Side-chain changes in a minibinder against a bacterial haloacid dehalogenase

The target was a bacterial haloacid dehalogenase, possibly a single domain of the full protein. Its binding site combined an extended N-terminal segment with a neighboring, partly hydrophobic surface of strands and helices.

Target sequence: MGSVTLKGSKVDLRGDAKPYLSFDLDGTLVDLAFTDLVWHRGIPELLARRAGMDLPQAQEAVLQEYRKVGDGALEWYDIAYWFGYLHLPGGWERLLEQYASQVRVYPEVHEVLSRLGERYSLIVLSNAAREFIEVEMREGGLAGYFDLVVSATSDFGLVKKSPEFYRKICDLLGVRPQQLIHVGDHWEFDYRIPRGMGIAAFHLNREGERAGPDVIQDLRSLPEVLEGGGYADRSGA

Starting binder, 79 residues long: SVEEEIKEILEKMKELAKEIKEARKAGAGKEEKEKLLKKFKKLTKRMQEIMDNYDVPAEAADAYQKWKLQFIQNLLMIQ

Modelled complex:
Amino acid sequence: MGSVTLKGSKVDLRGDAKPYLSFDLDGTLVDLAFTDLVWHRGIPELLARRAGMDLPQAQEAVLQEYRKVGDGALEWYDIAYWFGYLHLPGGWERLLEQYASQVRVYPEVHEVLSRLGERYSLIVLSNAAREFIEVEMREGGLAGYFDLVVSATSDFGLVKKSPEFYRKICDLLGVRPQQLIHVGDHWEFDYRIPRGMGIAAFHLNREGERAGPDVIQDLRSLPEVLEGGGYADRSGA
Amino acid sequence: SVEEEIKEILEKMKELAKEIKEARKAGAGKEEKEKLLKKFKKLTKRMQEIMDNYDVPAEAADAYQKWKLQFIQNLLMIQ
């Protein structure tokens, strides 16, 4: 172990551990193909088979039940709940594995994460239930890049990446909000909310709807944007 | 010395990360989770104080962060 020296000037920016950089998962690192197939094809097919209805009827019936629960409830994210509620056969684990090959990583992700991992400790912050995250990270070959993978719903019982969620993350990491960088595709929960708390948040707008210094259109822009902002050099400021 | 204290903290963090991983695999409950978290907070508080006042070598800071994040991952996966 190298030598330890007392810190001198308050402007000394050397020697700190890697700063934290967090990412959303669905719509940021992987597209929606896998989750859409599980929720809108796989579950309806099981219902259709159990209940003796055709697939379009089952899809509409399931969609009606999803709407009744709504994405503000924990149950919406809980595939085991839906298997019980709809009396589905087989098991949700088998259903996830049936569609696992449909996980698709955006084209630039592997190269960008490999580069960023040299300078940042990489984290996943997702609303998805842990069971989905585990399949996506495994099948996408993403697990090796990340030092921490968090499910808001499974790990904290929180539905949205709210101010409460970000406070819990900062507390757990032992950092102030200004020491966390976050990137995601949802304007409200990945940009507006964390930005308002002092987190260095960037909106990933793959559709190109918004422009500005904090908006990127794919992750290839991220390494240069972060270097231009001095985030790796300003840790602890 | 502070160097000796850093080495001790790193060893204890490593042991703690392994301990919570084994507790998770064994199906540990809330009581054991809280016990391990208390140990974690004590170590991380002291290491943070050291890092606030001293320039710590990158290899030590990186090892500390590695064990810290491994502990956190297993903590979240209990229950």

The starting binder met the target's N-terminal segment, M1 to K7, with helix 1, the end of helix 2 and the following loop. Helix 3 ran across target Y20, L148, V150 and L172. All structures and outcomes here were predicted by computation, and none was checked at the bench. Each design was made from, and compared with, the best one so far, called the incumbent.

The first design carried E59A, removing a glutamate early in helix 3 that had no lasting contact with the target. Predicted affinity was essentially unchanged, and the starting binder remained the incumbent. The alanine found no partner either, suggesting that this side chain contributed little.

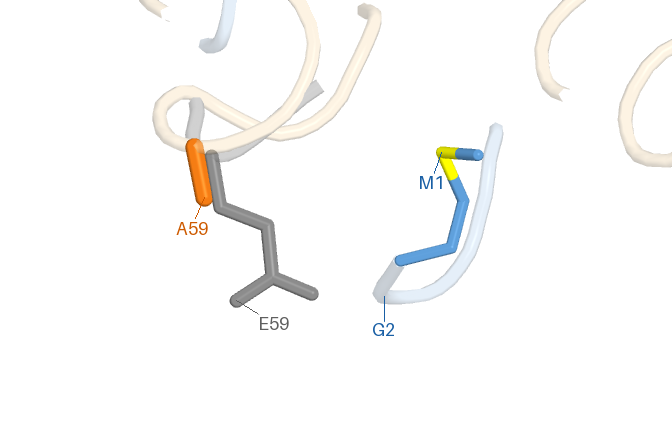
E59A near target M1 and G2, with the old side chain in gray, the new one in orange and target residues in blue. These views use one predicted model apiece and draw its polar contacts as dashes; only those that persist from model to model count as bonds in the text.

W67Y exchanged a helix 3 tryptophan, also without a steady target partner, for a smaller aromatic residue. The change was expected to reduce affinity and was dropped. The tyrosine stayed off the target too. Elsewhere, binder K41 gained a salt bridge to target D171 and binder I72 reached target L173, while binder I6, Q73 and L76 lost packing against target M1, V149 and L172, respectively. The effect may have been indirect, through the seating of the helices.

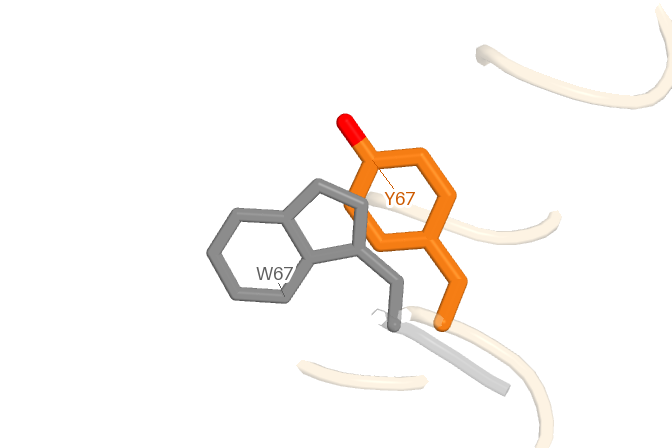
W67Y, with no target residue near enough to be drawn.

I72M replaced a branched helix 3 side chain that rested against target L148 and L172. A large reduction in affinity was predicted, so isoleucine stayed. Methionine kept only the L172 contact, and binder L76, a turn away, lost target V150 and L172. Hydrophobicity alone was apparently insufficient: the compact isoleucine probably fitted this patch in a way that the longer, more flexible methionine could not.

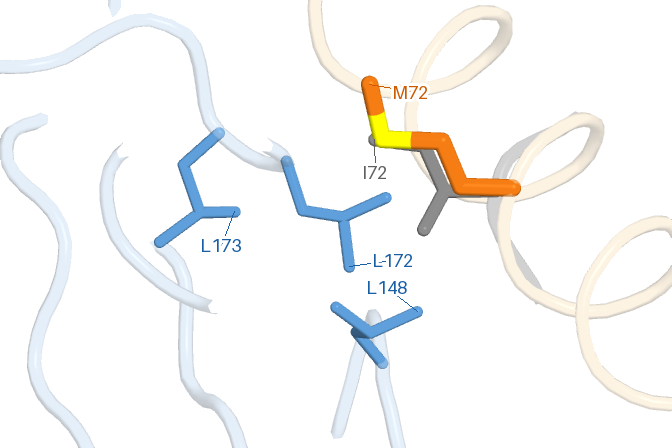
I72M beside target L148, L172 and L173.

In helix 1, K7R altered a lysine that lay against target M1. This was expected to leave affinity about the same, and the incumbent stood. Arginine preserved both the positive charge and the M1 contact, which may explain the tolerance. A new salt bridge between binder D62 and target R234 brought no evident benefit.

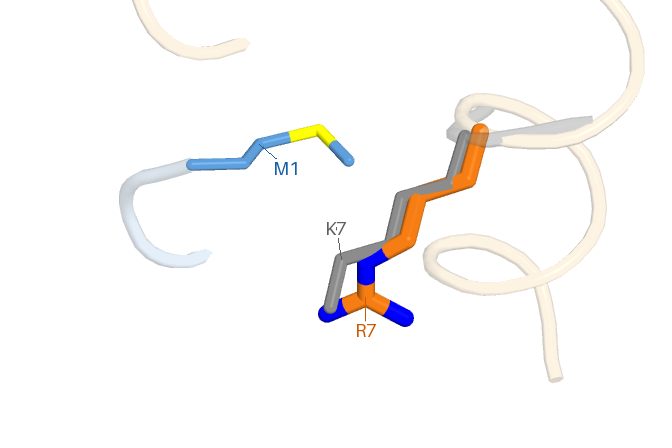
K7R next to target M1.

The next design combined K7M, Y54F, Q65F and L69Y. Binder K7 had touched target M1, and Y54 in the loop had lain along target V4, T5 and L6. In helix 3, Q65 had hydrogen-bonded to target Y20, S121 and the K18 backbone, while L69 had contacted target Y20, D147 and L148. Together the changes were expected to reduce affinity, and none was kept. Binder M7 and F54 retained the old contacts, and Y69 added hydrogen bonds to target Y20 and S121, but F65 merely leaned on target A17. Phenylalanine cannot supply glutamine's hydrogen bonds, a plausible cost, although no single change could be blamed.

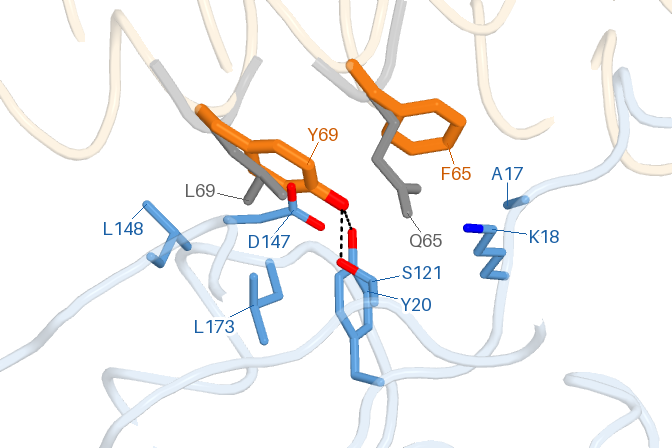
L69Y and Q65F among target A17, K18, Y20, S121, D147 and L148.

E59Q swapped the unengaged helix 3 glutamate for its neutral amide. No appreciable shift in affinity was predicted, and the change was not adopted. Glutamine likewise made no stable target contact, so the charge at this position seemed unimportant.

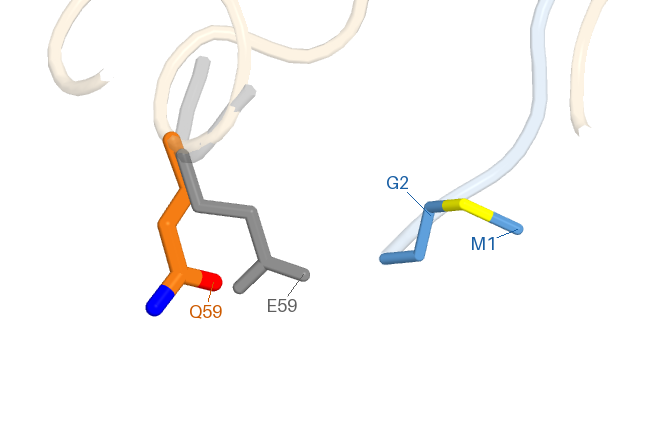
E59Q near target M1 and G2.

P57A removed a loop proline that sat against target G2, S3 and V4. Expected affinity held roughly level, leaving the incumbent in place. Alanine only grazed target R14 and G15, and binder I6 and K7 lost their contacts with the target's N-terminus. That so much could loosen at no clear cost suggested that the tip of the target chain offered little anchorage.

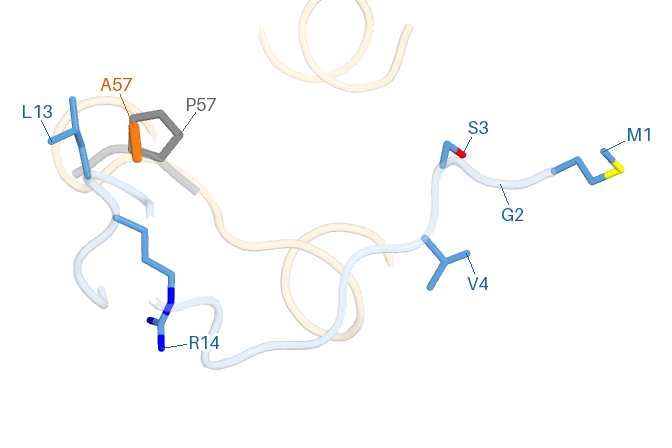
P57A with target M1 to V4, L13 and R14.

L75Y put a larger, aromatic side chain on helix 3 where leucine had made no consistent target contact. The change was expected to enhance affinity, and this design became the incumbent. Tyrosine reached target L172, probably extending the hydrophobic interface beside binder I72, which now also touched target L173. Binder K41 formed a salt bridge with target D171 as well. Those secondary contacts had also appeared with W67Y, without a net benefit, making the ring's own contact the likelier explanation.

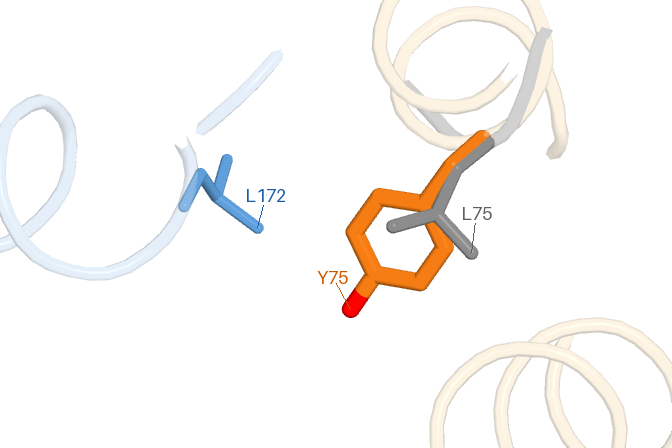
L75Y beside target L172.

On that new background, A58E introduced a charge at the start of helix 3, where alanine had touched target G15. Affinity was predicted to fall, and alanine was retained. The glutamate instead lay against target R234 and formed a salt bridge with it. The contacts did not readily explain the loss, though exposed ion pairs often repay little of the cost of shedding water and ordering long side chains.

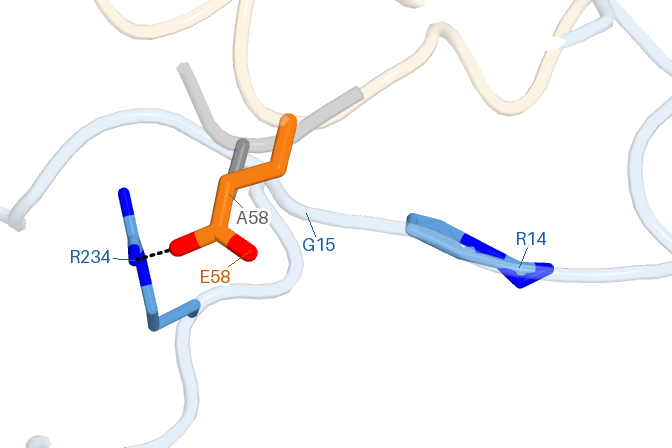
A58E with target R14, G15 and R234.

Another design joined Q48K and E49K in helix 2 with Y64F and W67Y in helix 3. Binder Q48 had just brushed target G174, and the other old residues had no persistent target contacts. This combination was expected to enhance affinity, so all four changes joined L75Y in the incumbent. None of the new side chains engaged the target steadily, but binder D62 gained a hydrogen bond to the backbone of target K18. Altered surface charge or internal packing might have helped, though the credit could not be assigned. W67Y had been unfavorable alone, so either its context mattered or its companions outweighed it.

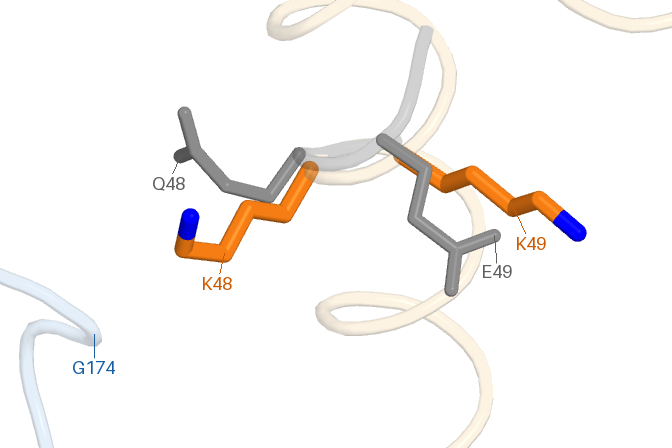
Q48K and E49K near target G174.

N53V, Y54W, A61S and K68W were then made together. Binder N53 had paired its backbone with target K7, Y54 had contacted target V4 to L6, and A61 had rested on target D16 and A17. Binder K68 had hydrogen-bonded to target Y20 and the L173 backbone. The set was expected to reduce affinity sharply and was discarded. Binder V53 and W54 preserved the old contacts, but S61 only skimmed target F146, and W68 settled against target L148, V150 and L172. The binder shifted, and its D62 and Q65 lost their bonds to the target K18 backbone. One possible reading was that tryptophan gave up a polar link and intruded on the patch used by binder I72 and L76, but that change was never tested alone.

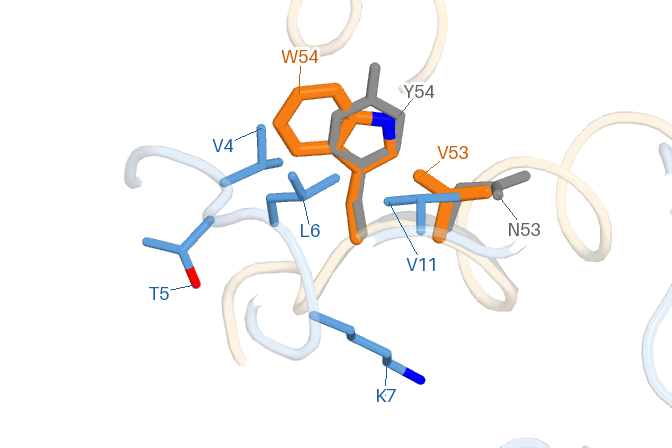
Y54W and N53V along target V4 to K7 and V11, with the old binder superimposed on the new pose.

E59T revisited a glutamate that, in the current incumbent, hydrogen-bonded to the backbone of target G2. The prediction was for much the same affinity, and glutamate stayed. Threonine touched target M1 instead. As with alanine and glutamine earlier, the identity of this side chain appeared to matter little.

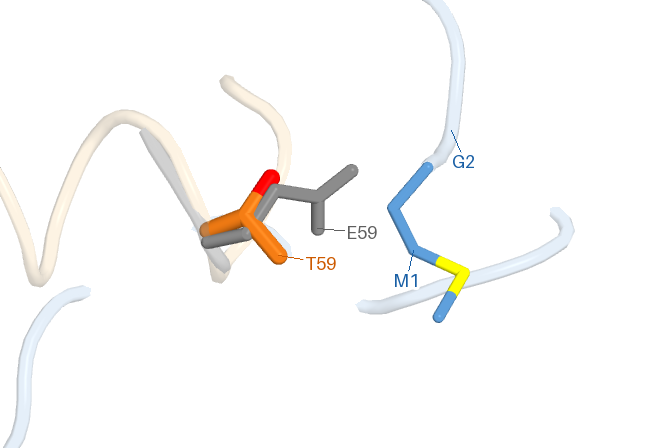
E59T beside target M1 and G2.

I6L, D52E, P57Y and L76E spanned all three helices and the loop. Binder I6 had contacted target V4, D52 had been at the fringe of target K7, and P57 had lain against target G2 to V4. Binder L76 had nestled among target V150, D155 and F156. A steep drop in affinity was expected, and the design was rejected. The binder could not be placed reliably, so its new contacts were unknown. Putting a carboxylate on a largely nonpolar patch beside target D155 was a reasonable suspect, but the other changes may have contributed.

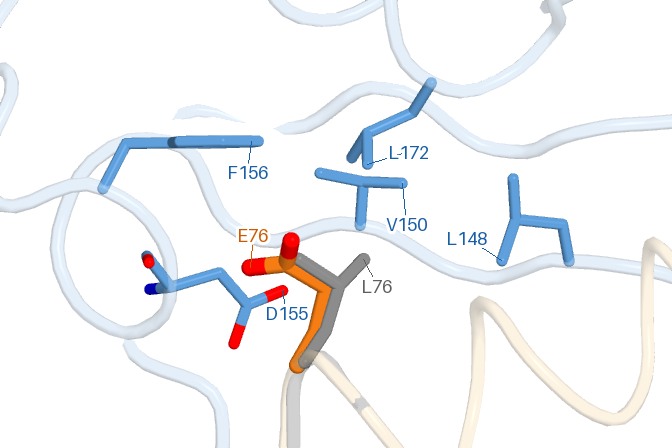
L76E, overlaid on the earlier design's pose, with target L148, V150, D155, F156 and L172.

K66L made a helix 3 position hydrophobic where lysine had only a glancing contact with target D147. This single change was expected to reduce affinity greatly, and lysine was kept. No dependable binding pose emerged. So faint a contact did not account for the size of the loss. Lysine may have offered longer-range attraction to the aspartate, or helped keep that side of the helix facing water.

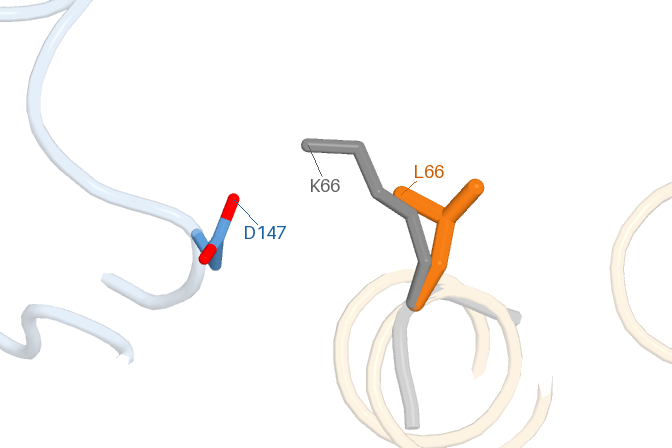
K66L, overlaid on the earlier design's pose, near target D147.

The following design brought together I6M, K68N, L69N and L76K. Binder I6 had touched target V4, and K68 had linked target Y20 with the L173 backbone. Binder L69 had covered target Y20, D147 and L148, and L76 had covered target V150, D155 and F156. Predicted affinity fell far below that of the incumbent, which stood. The pose was too uncertain for contacts to be read. Replacing both leucines with polar residues probably stripped much of the hydrophobic face from helix 3, although the individual effects could not be separated.

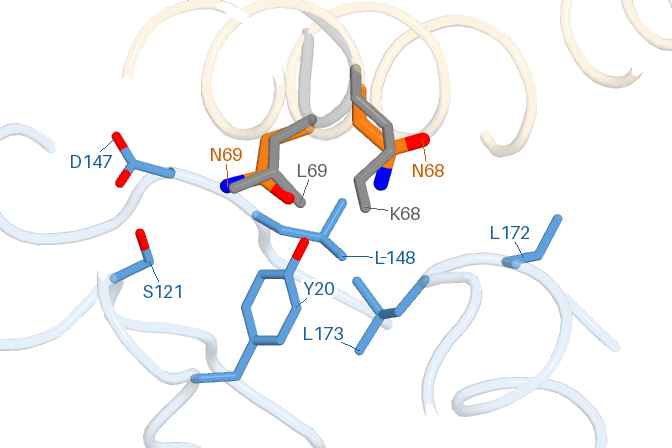
L69N and K68N, overlaid on the earlier design's pose, with target Y20, S121, D147, L148, L172 and L173.

E3G deleted a helix 1 side chain that lay against target V4. It was expected neither to enhance nor to reduce affinity noticeably, and was not carried forward. Glycine had no regular contact with the target, again suggesting that helix 1 added little at the interface.

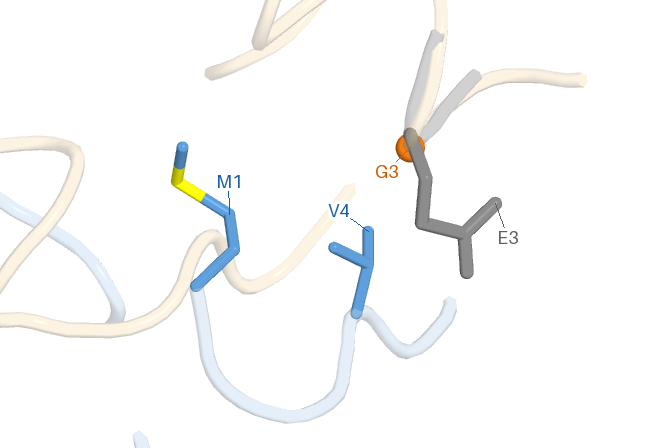
E3G near target M1 and V4.

L69F enlarged the helix 3 leucine that sat on target Y20, D147 and L148. Lower affinity was predicted, so leucine remained. Phenylalanine kept those partners and added target S121, but binder D62 lost its bond to the target K18 backbone, and binder K48 came near the similarly charged target R176. The ring may have been too bulky for the helix to sit as before, a reading also compatible with the earlier design containing L69Y.

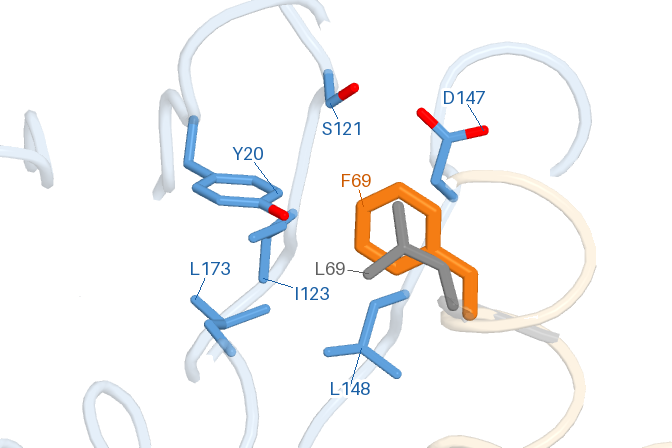
L69F among target Y20, S121, I123, D147, L148 and L173.

N53E changed the residue at the end of helix 2 whose backbone hydrogen-bonded to that of target K7. Affinity was expected to stay about where it was, and the incumbent was retained. Glutamate preserved the bond and added contact with target L6, while binder K48 and M51 touched target A237. The bond had survived with valine too, presumably because it used only main-chain atoms.

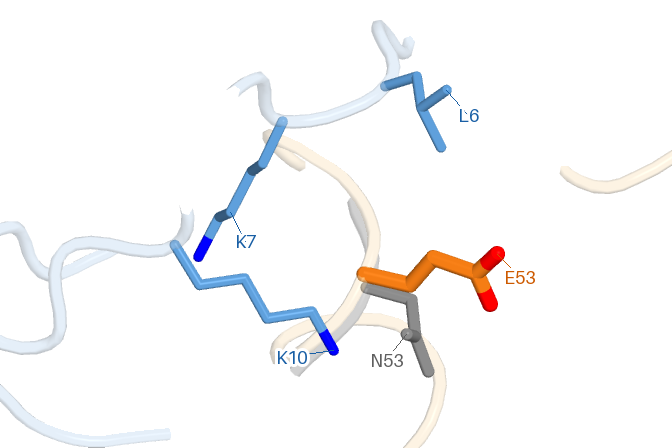
N53E beside target L6, K7 and K10.

The best design overall was the tenth, which carried Q48K, E49K, Y64F, W67Y and L75Y. It was expected to have higher affinity than the starting binder, and its interface was predicted with confidence.

Final sequence: SVEEEIKEILEKMKELAKEIKEARKAGAGKEEKEKLLKKFKKLTKRMKKIMDNYDVPAEAADAFQKYKLQFIQNYLMIQ

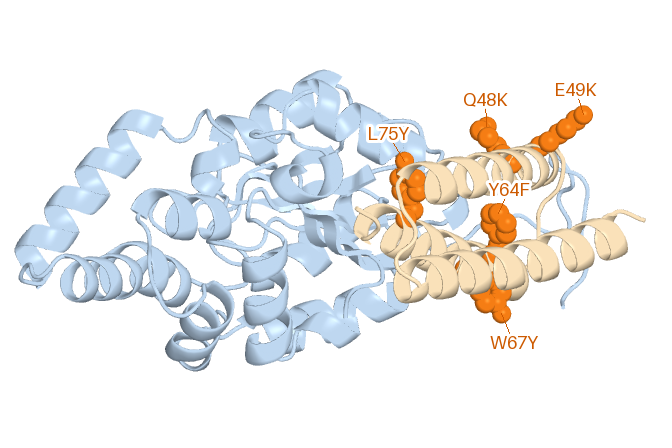
The whole final complex, with the target in pale blue, the binder in pale orange and the side chains that differ from the start as orange spheres.

Against this target, the predictions favored a helix with a closely fitted hydrophobic face: binder L69, I72 and L76 over target Y20, L148, V150, F156 and L172, extended by binder Y75 onto target L172. Single changes supported leucine over phenylalanine at 69, isoleucine over methionine at 72, tyrosine over leucine at 75 and, despite its slight contact, lysine over leucine at 66. The case for leucine at 76 rested on its contacts and on combined changes.

Around that face, the favored design kept hydrogen-bonding side chains at binder Q65 and K68, with D62 reaching the target K18 backbone and K41 pairing with target D171. Binder K48, K49, F64 and Y67 were supported only as a group. The backbones of binder N53 and D55 held target K7 and T5, while binder positions 3, 7, 53, 57 and 59 tolerated the single changes tried. The predictions argued against aromatic bulk at 69 and glutamate at 58 and, less directly, against polar residues at 69 and 76 or aromatic ones at 65 and 68.